The target was a bacterial type II toxin-antitoxin system VapC family toxin.

Target sequence: MRLLLDTVAFIWLVDGNTRLVESARAAITDPANELYLSAASAWEIAIKYELGRLRLRVPPHEYVVEQRRLHRINSLPITEESTLQVGKLPGLHRDPFDRILVAQAIVEGLTIVTSDRLVSMYPVRVIW

Starting nanobody (VHH), numbered sequentially along the chain: QVQLQESGGGLVQPGGSLRLSCAASGSISSIHAMGWYRQDPGKGRELVALIYNDGYEKYAGSVKGRFTISRDNAKNTVYLEMSSLKPEDTAVYYCNAMELVPGGLFETFWGQGTQVTVSS

In silico complex, binder last:
């Protein structure tokens, strides 16, 4: 499978947090699966760190790059095409970070690793 | 453009059954997913069920085990078999389709909605 981690799933993976359920962790650690983290999630991490809502031992630019490398997670850039597709999604909720992840996943043929019920309402494959 | 026509709504008693259908017409090249969302007054639309072009089915937790989605590819029509209906299932049910177009882009379409009312 080609998996797109949402921001929370990535943070919980790195933290070893048990809220990342065993089925999601098993999918992430399966060497047959390709892993991706969106630039939107990197942006969200940087914002939360600057606002004091996320504690990291190192700055976001070191945290994101090093933890992706350690967990064999590819960076997924945001294209103009995928950003423009956001407006064509069903108007199911308002979170712009969630909506860009959904659009990227549909365009790129990815399955999202997420526990977010609102994300799971879109016509995108999800696992948890 | 793709147009969606729902039918099959109505009034039913608790524990009853209904079958909704949604026929897609127009220029249809590749439907990625079709299915149903529902909306209560004053609330946003929520997922009910989707069926993908490869036959994968997705259900909201609140309807799993009671509702079954299916597709007739020859007719470009999806069906929602609704059983064990509850007053909480009362809503306007909207058909939704997502079409993949060349270049990896997508378009989405909505039907006009059909009312389902579950009351004694």
């Amino acid at each position: 499978m080609r998996l797109l981690l949402d921001t929370v799933a990535f943070i919980w993976l790195v933290d070893g947090n048990t809220r990342l359920v065993e089925s999601a962790r098993a999918a992430i650690t399966d060497p047959a699966n390709e892993l991706y983290l969106s630039a939107a999630s990197a942006w969200e991490i940087a914002i939360k760190y600057e606002l004091g809502r996320l504690r990291l031992r190192v700055p976001p630019h070191e945290y994101v790059v090093e933890q992706r490398r350690l967990h064999r997670i590819n960076s997924l850039p945001i294209t103009e095409e995928s950003t423009l597709q956001v407006g064509k999604l069903p108007g199911l909720h308002r979170d712009p970070f969630d909506r860009i992840l959904v659009a990227q996943a549909i365009v790129e043929g990815l399955t999202i690793v997420t526990s977010d019920r609102l994300v799971s309402m879109y016509p995108v494959r999800v696992i948890w | 453009q793709v147009q969606l026509q729902e039918s099959g709504g109505g009034l039913v008693q608790p524990g009853g059954s209904l079958r909704l259908s949604c026929a897609a017409s127009g220029s249809i090249s590749s439907i990625h997913a079709m299915g149903w969302y529902r909306q209560d007054p004053g609330k946003g639309r929520e997922l009910v069920a989707l069926i993908y072009n490869d036959g994968y089915e997705k259900y909201a937790g609140s309807v799993k085990g009671r509702f079954t989605i299916s597709r007739d590819n020859a007719k470009n029509t999806v069906y929602l078999e609704m059983s064990s209906l509850k007053p909480e299932d009362t809503a306007v049910y909207y058909c939704n389709a997502m079409e993949l177009v060349p270049g990896g882009l997508f378009e989405t379409f909505w039907g006009q909605g059909t009312q389902v009312t579950v009351s004694s």

All structures and binding outcomes here came from prediction, and none was measured.

Round 1 made the replacements G104E and T108S in the binder's CDR3. G104 had only grazed target V107, and T108 had hydrogen-bonded to the backbone of target K88. The variant was predicted to bind more avidly than the starting design and became the parent. E104 rested against V107, while S108 paired backbone to backbone with K88 and touched target P90, although binder Y52 lost contact with target R125. Either the added side chain at 104 or a closer seating at 108 could have helped.

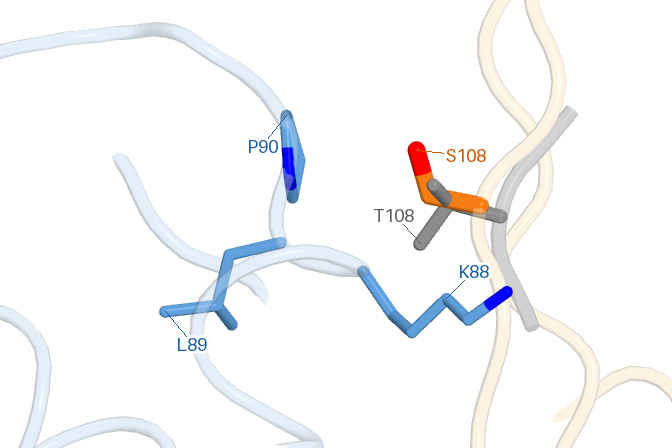
T108S beside target K88, L89 and P90, with the old side chain gray, the new one orange and the target's residues blue. Here and below, any dashes link polar atoms that lie close in one sampled model; only those that persist from model to model count as bonds in the text.

Round 2 tried F106Y. This CDR3 phenylalanine had nestled among target Q85, K88, L89, A103, I106 and V107, with its backbone hydrogen-bonded to Q85. The predicted outcome was a steep decline in binding. No reliable complex emerged, perhaps because the added hydroxyl was hard to accommodate in that largely nonpolar pocket, at least in this parent.

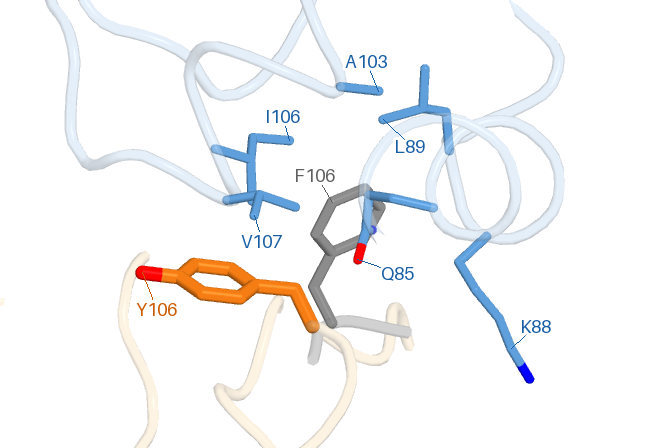
F106Y with target Q85, K88, L89, A103, I106 and V107.

Round 3 combined H32F in CDR1 with F106E. H32 had hydrogen-bonded to the backbone of target P123, and F106 had filled the pocket. The modelled interface was plausibly far less stable, and the binder could not be placed with confidence. Phenylalanine cannot make the histidine's hydrogen bond, and glutamate is costly to bury among nonpolar groups, so either replacement could have been responsible.

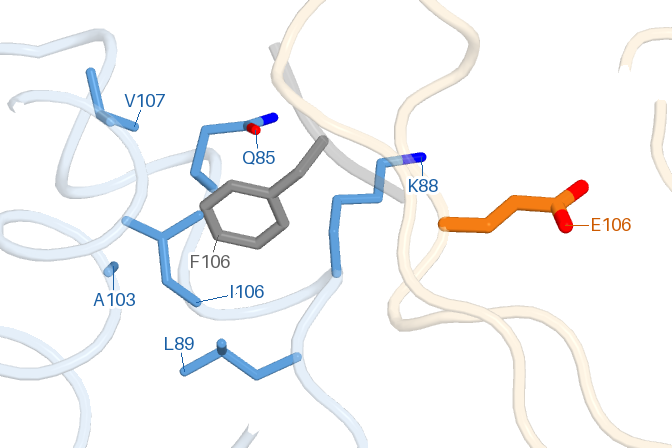
F106E laid onto the parent's pose, among target Q85, K88, L89, A103, I106 and V107.

Round 4 introduced D54S, N96P and S108V. D54 in CDR2 had formed a salt bridge with target R125, N96 at the base of CDR3 had brushed target P90, and S108 had lain along K88 and P90. The binder's predicted hold was much weaker, with no dependable pose. Removing the charge pair, distorting the loop's base with proline and crowding position 108 were all possible causes.

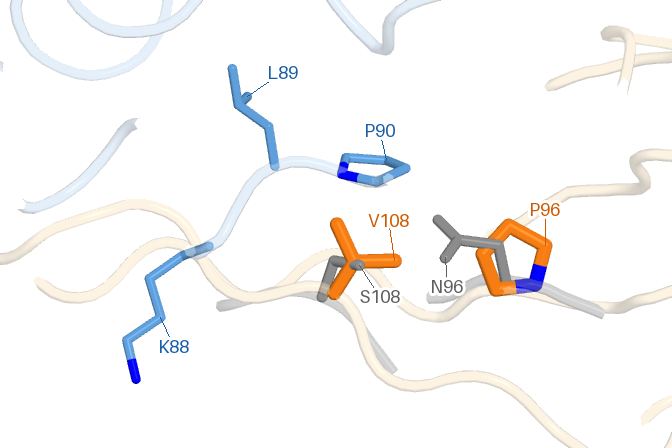
S108V and N96P laid onto the parent's pose, near target K88, L89 and P90.

Round 5 paired H32Y, at the histidine bonded to target P123, with F106Y in the pocket. This binder was expected to bind far less avidly than the parent. There was no trustworthy structure to inspect, but tyrosine at 32 was evidently not enough to offset tyrosine at 106.

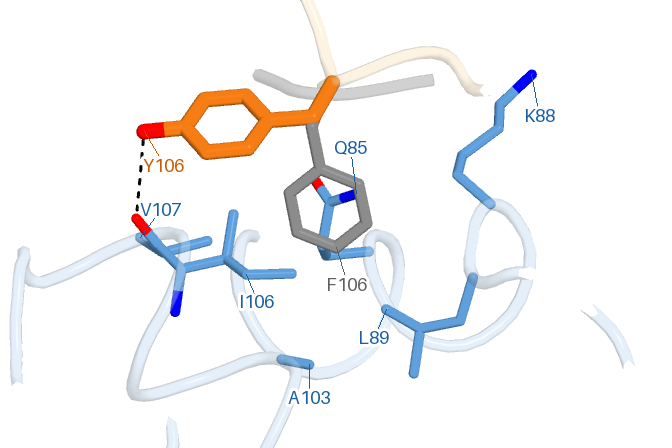
F106Y in the pocket of target Q85, K88, L89, A103, I106 and V107.

Round 6 made K58R and E104R. K58 in CDR2 had hydrogen-bonded to the backbone of target S120, Y122 and V124, and E104 had leaned on target V107. The computed outcome was a decline in binding. R58 lost the Y122 bond while adding contact with S120 and V126. R104 stayed against V107 and bonded to its backbone, and binder Y52 regained R125. These mostly added contacts did not explain the decline.

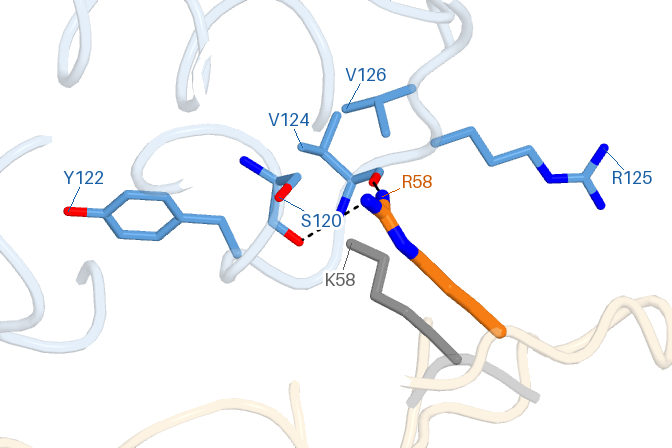
K58R with target S120, Y122, V124, R125 and V126.

Round 7 put K58R together with F106Y, altering both the backbone-binding lysine and the pocket phenylalanine. The predicted interface was much less stable, and its geometry was unresolved. Arginine at 58 thus also seemed insufficient to offset tyrosine at 106.

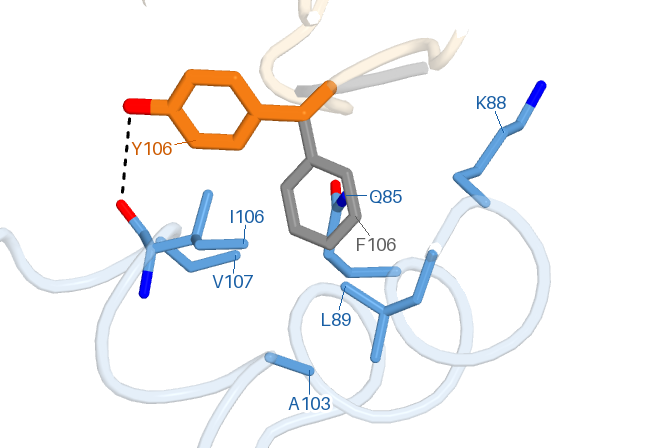
F106Y surrounded by target Q85, K88, L89, A103, I106 and V107.

Round 8 tested K58R alone, where the lysine had met the backbone of target S120, Y122 and V124. The binder's hold was predicted to be weaker. R58 bonded to the same residues, so the contacts offered no explanation.

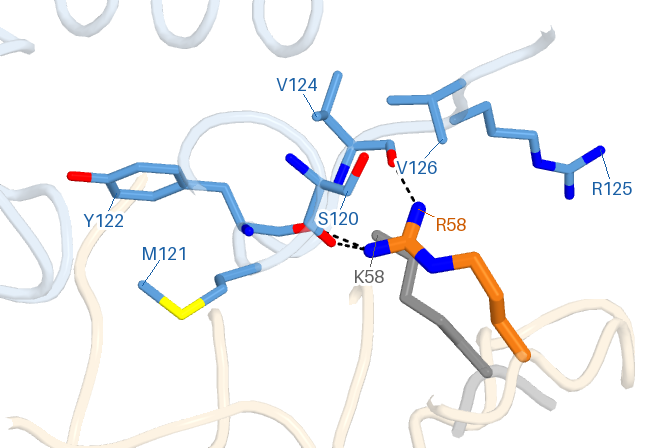
K58R alongside target S120, M121, Y122, V124, R125 and V126.

Round 9 tried Y52R and S108R. Y52 in CDR2 had covered target P123 and bonded to the backbone of V124, while S108 had sat against K88 and P90. The variant was expected to bind far less avidly than the parent, and no convincing complex was found. The arginines would have brought bulk and positive charge close to target R125 and K88, which may have repelled them.

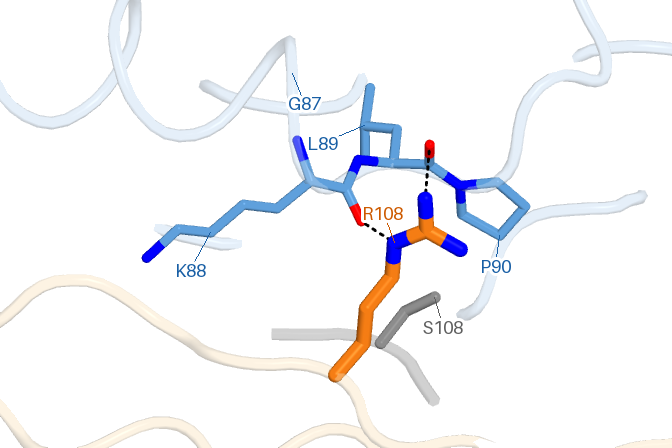
S108R near target G87, K88, L89 and P90.

Round 10 combined H32Y, K58R and F106Y, at the binder's contacts with the P123 backbone, the S120 to V124 backbone and the pocket, respectively. The predicted outcome was an improvement, and the variant became the parent. Y32 reached target I106 and V124 and bonded to the backbone of R125. R58 kept the lysine's hydrogen bonds and also touched S120 and V126. Y106 retained the backbone bond to Q85 but, of the pocket residues, packed only against I106.

Elsewhere, binder Y37, Y52 and L105 gained contact with target M121, R125 and L84, respectively, while M98 left I106, E104 left V107 and L105 left E81. K58R and F106Y had each scored poorly alone, as had the pairs containing F106Y, so the replacements appeared to depend on one another. A rearranged interface may have let the tyrosine sit less deeply in the pocket.

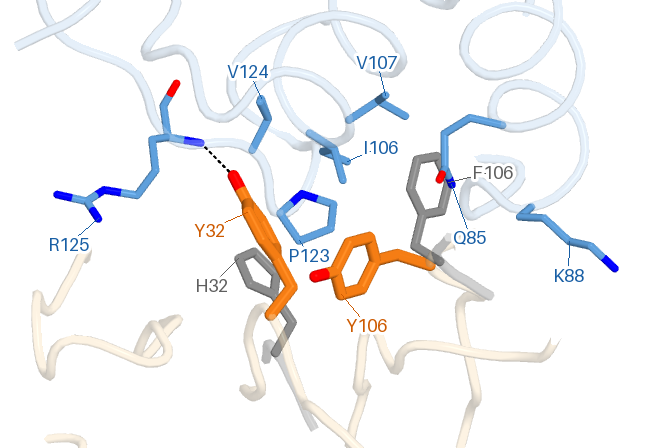
F106Y and H32Y with target Q85, K88, I106, V107, P123, V124 and R125.

Round 11 made Y52F. In this parent, Y52 had lain over target P123, V124 and R125 and bonded to the backbone of P123 and V124. The modelled interface was plausibly more stable, and F52 was carried forward. The ring kept its packing without the hydrogen bonds, while binder Y32 lost its contacts with V124 and R125, and Y37 packed less against M121. The ring therefore seemed to be what mattered, and the hydroxyl's bonds may not have repaid the cost of removing it from water.

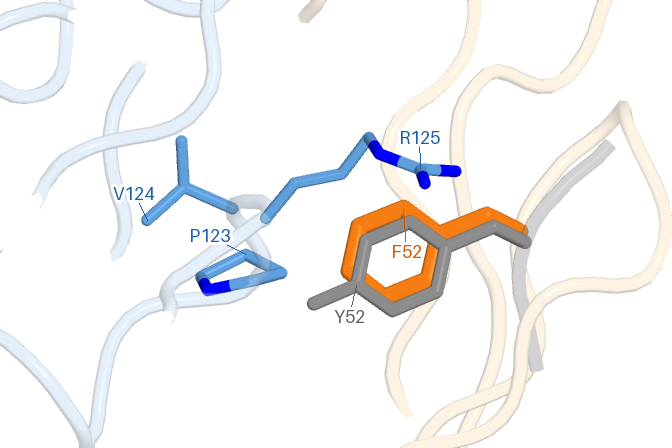
Y52F over target P123, V124 and R125.

Round 12 introduced E104K and S108T. E104 had by then only skimmed target E81, and S108 still met K88 and P90. The binder's computed hold was much weaker. K104 hardly reached E81 either, and T108 kept P90 but lost the backbone bond to K88, while binder M98 regained target I106. Together with round 1, this suggested that serine suited 108 better than threonine, although neither round isolated that position.

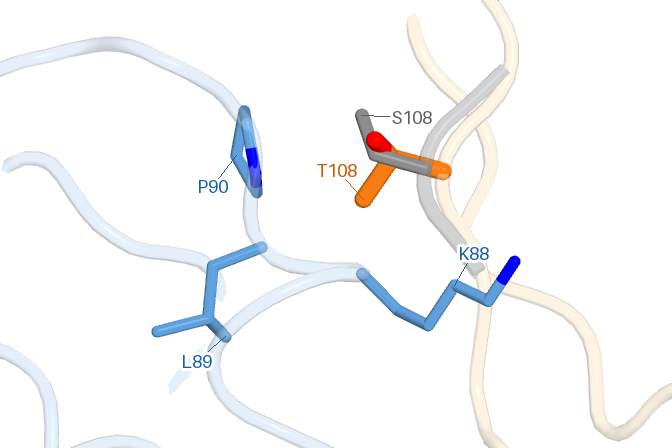
S108T next to target K88, L89 and P90.

Round 13 made L100R and E104R in CDR3. L100 had no lasting contact with the target, and E104 lay at the fringe of target E81. The variant was predicted to bind more avidly and became the parent. R100 likewise made no lasting contact, but R104 settled against E81 in a salt bridge, and binder L105 returned to E81. Turning like charges into a charge pair was the likeliest reason, though L100R may have contributed. In round 6, on an earlier parent, R104 had met V107 instead.

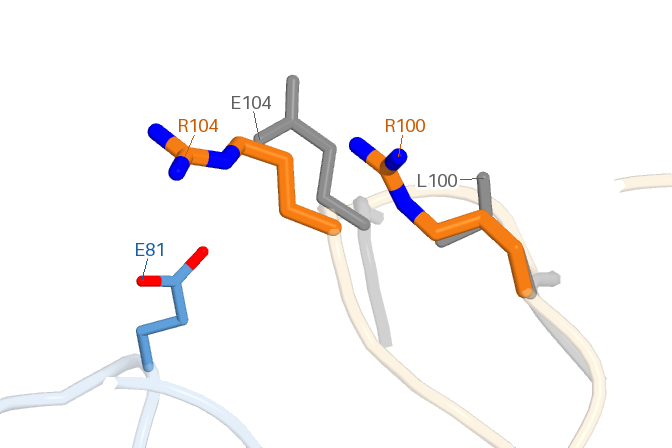
E104R and L100R, shown with target E81.

Round 14 tried Y56S and N96R. Y56 in CDR2 had rested on target R125 and bonded to the backbone of V126, while N96 had glanced off target P90 and P123. The predicted outcome was a large decline, with no credible pose. Serine was probably too short to cover R125, and arginine may have crowded the base of CDR3.

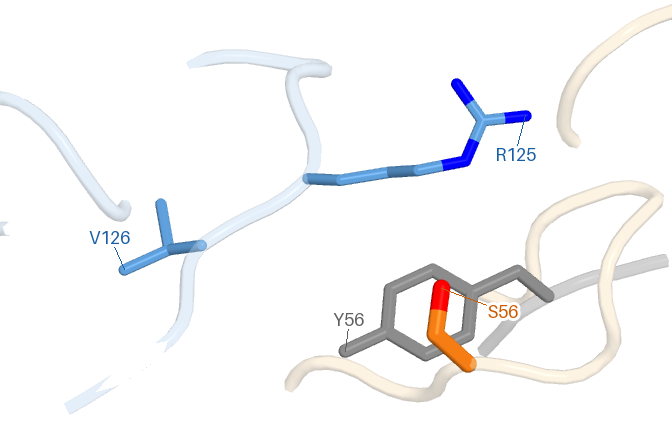
Y56S beside target R125 and V126.

Round 15 tested Y106D alone. The tyrosine had pressed against target I106, with its backbone bonded to Q85. The interface was predicted to be far less stable, and the binder's position was left uncertain. A short, charged side chain presumably could not replace a ring against this nonpolar surface, in keeping with round 3.

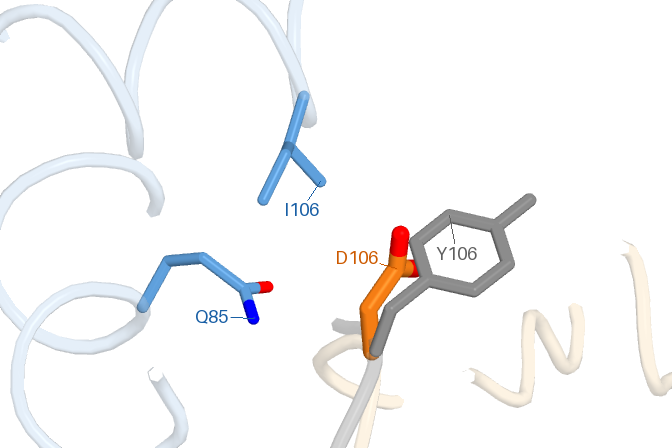
Y106D with target Q85 and I106.

Round 16 paired Y56E with G103S. Y56 had engaged target R125 and V126, and G103 in CDR3 had lightly touched target E81. The binder's modelled hold was weaker. E56 formed a salt bridge with R125, and binder N53 gained a hydrogen bond to it, but the ring's packing and the V126 bond were gone. S103 made no persistent contact. Another charge pair beside that of binder D54 was perhaps worth less than the tyrosine, though G103S may also have hindered the loop.

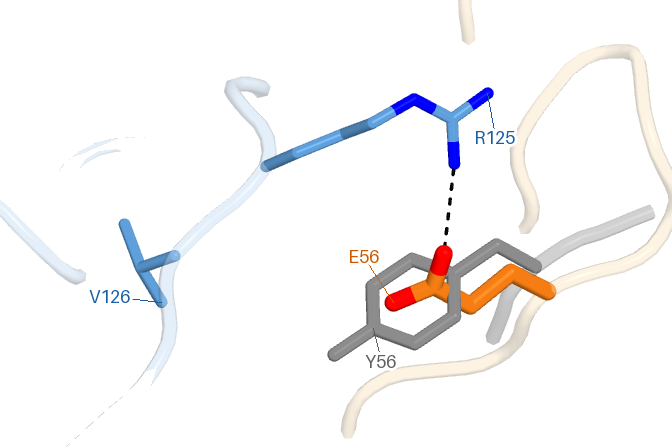
Y56E facing target R125 and V126.

Round 17 made L50Y and R58D in CDR2. L50 had sat on target P123, and R58 had bonded to the backbone of S120, Y122 and V124 and touched V126. This binder was expected to bind far less avidly than the parent. Y50 still met P123, but D58 only grazed S120 and V126. Binder Y32 also lost I106, and S108 lost its bond to K88. Aspartate cannot donate hydrogen bonds to backbone carbonyls, which probably mattered, although the larger Y50 might also have displaced the binder.

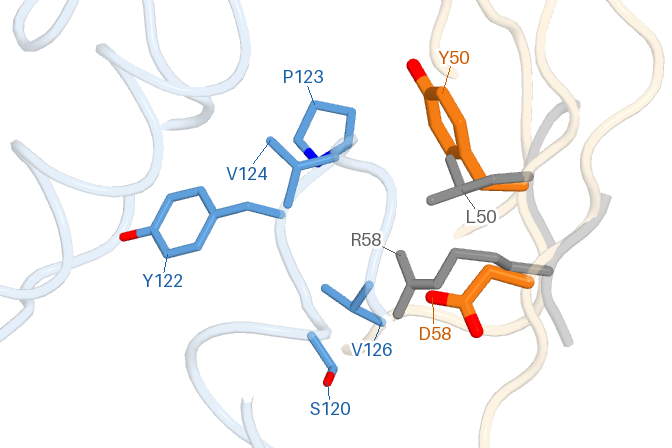
R58D and L50Y with target S120, Y122, P123, V124 and V126.

The best design overall came from round 13 and carried H32Y, Y52F, K58R, L100R, G104R, F106Y and T108S. It was predicted to bind far better than the starting design, with a confidently modelled interface.

Final sequence: QVQLQESGGGLVQPGGSLRLSCAASGSISSIYAMGWYRQDPGKGRELVALIFNDGYERYAGSVKGRFTISRDNAKNTVYLEMSSLKPEDTAVYYCNAMERVPGRLYESFWGQGTQVTVSS

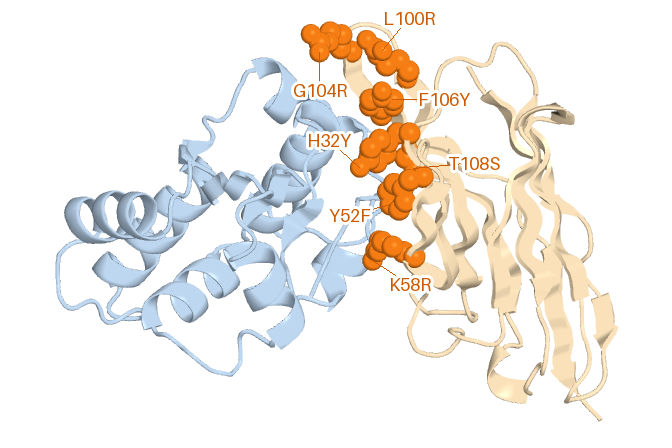
The whole final complex, with the target pale blue, the binder pale orange and the side chains that differ from the start as orange spheres.

The predictions favored a binder that held two regions of this target. Along target S120 to V126, they favored phenylalanine at binder position 52, tyrosine at 56 and a long, positively charged hydrogen-bond donor at 58. D54 paired with target R125, and L50 and M98 covered P123. On the helix from target E81 to K88 and the nearby I106, they favored an aromatic ring at binder position 106, arginine at 104 within reach of E81, and a small serine at 108. L105 lay along the helix and E107 paired with K88. Framework Y37, L47 and W110, never varied, covered target L92, M121 and P90.

The predictions disfavored an acidic residue at binder position 106 and, with less certainty because other replacements came along, an acid at 58, loss of the rings at 52 or 56, larger residues at 108, and proline or arginine at 96. They favored Y32, R58 and Y106 as a set, since the tested subsets all fared worse than their parent.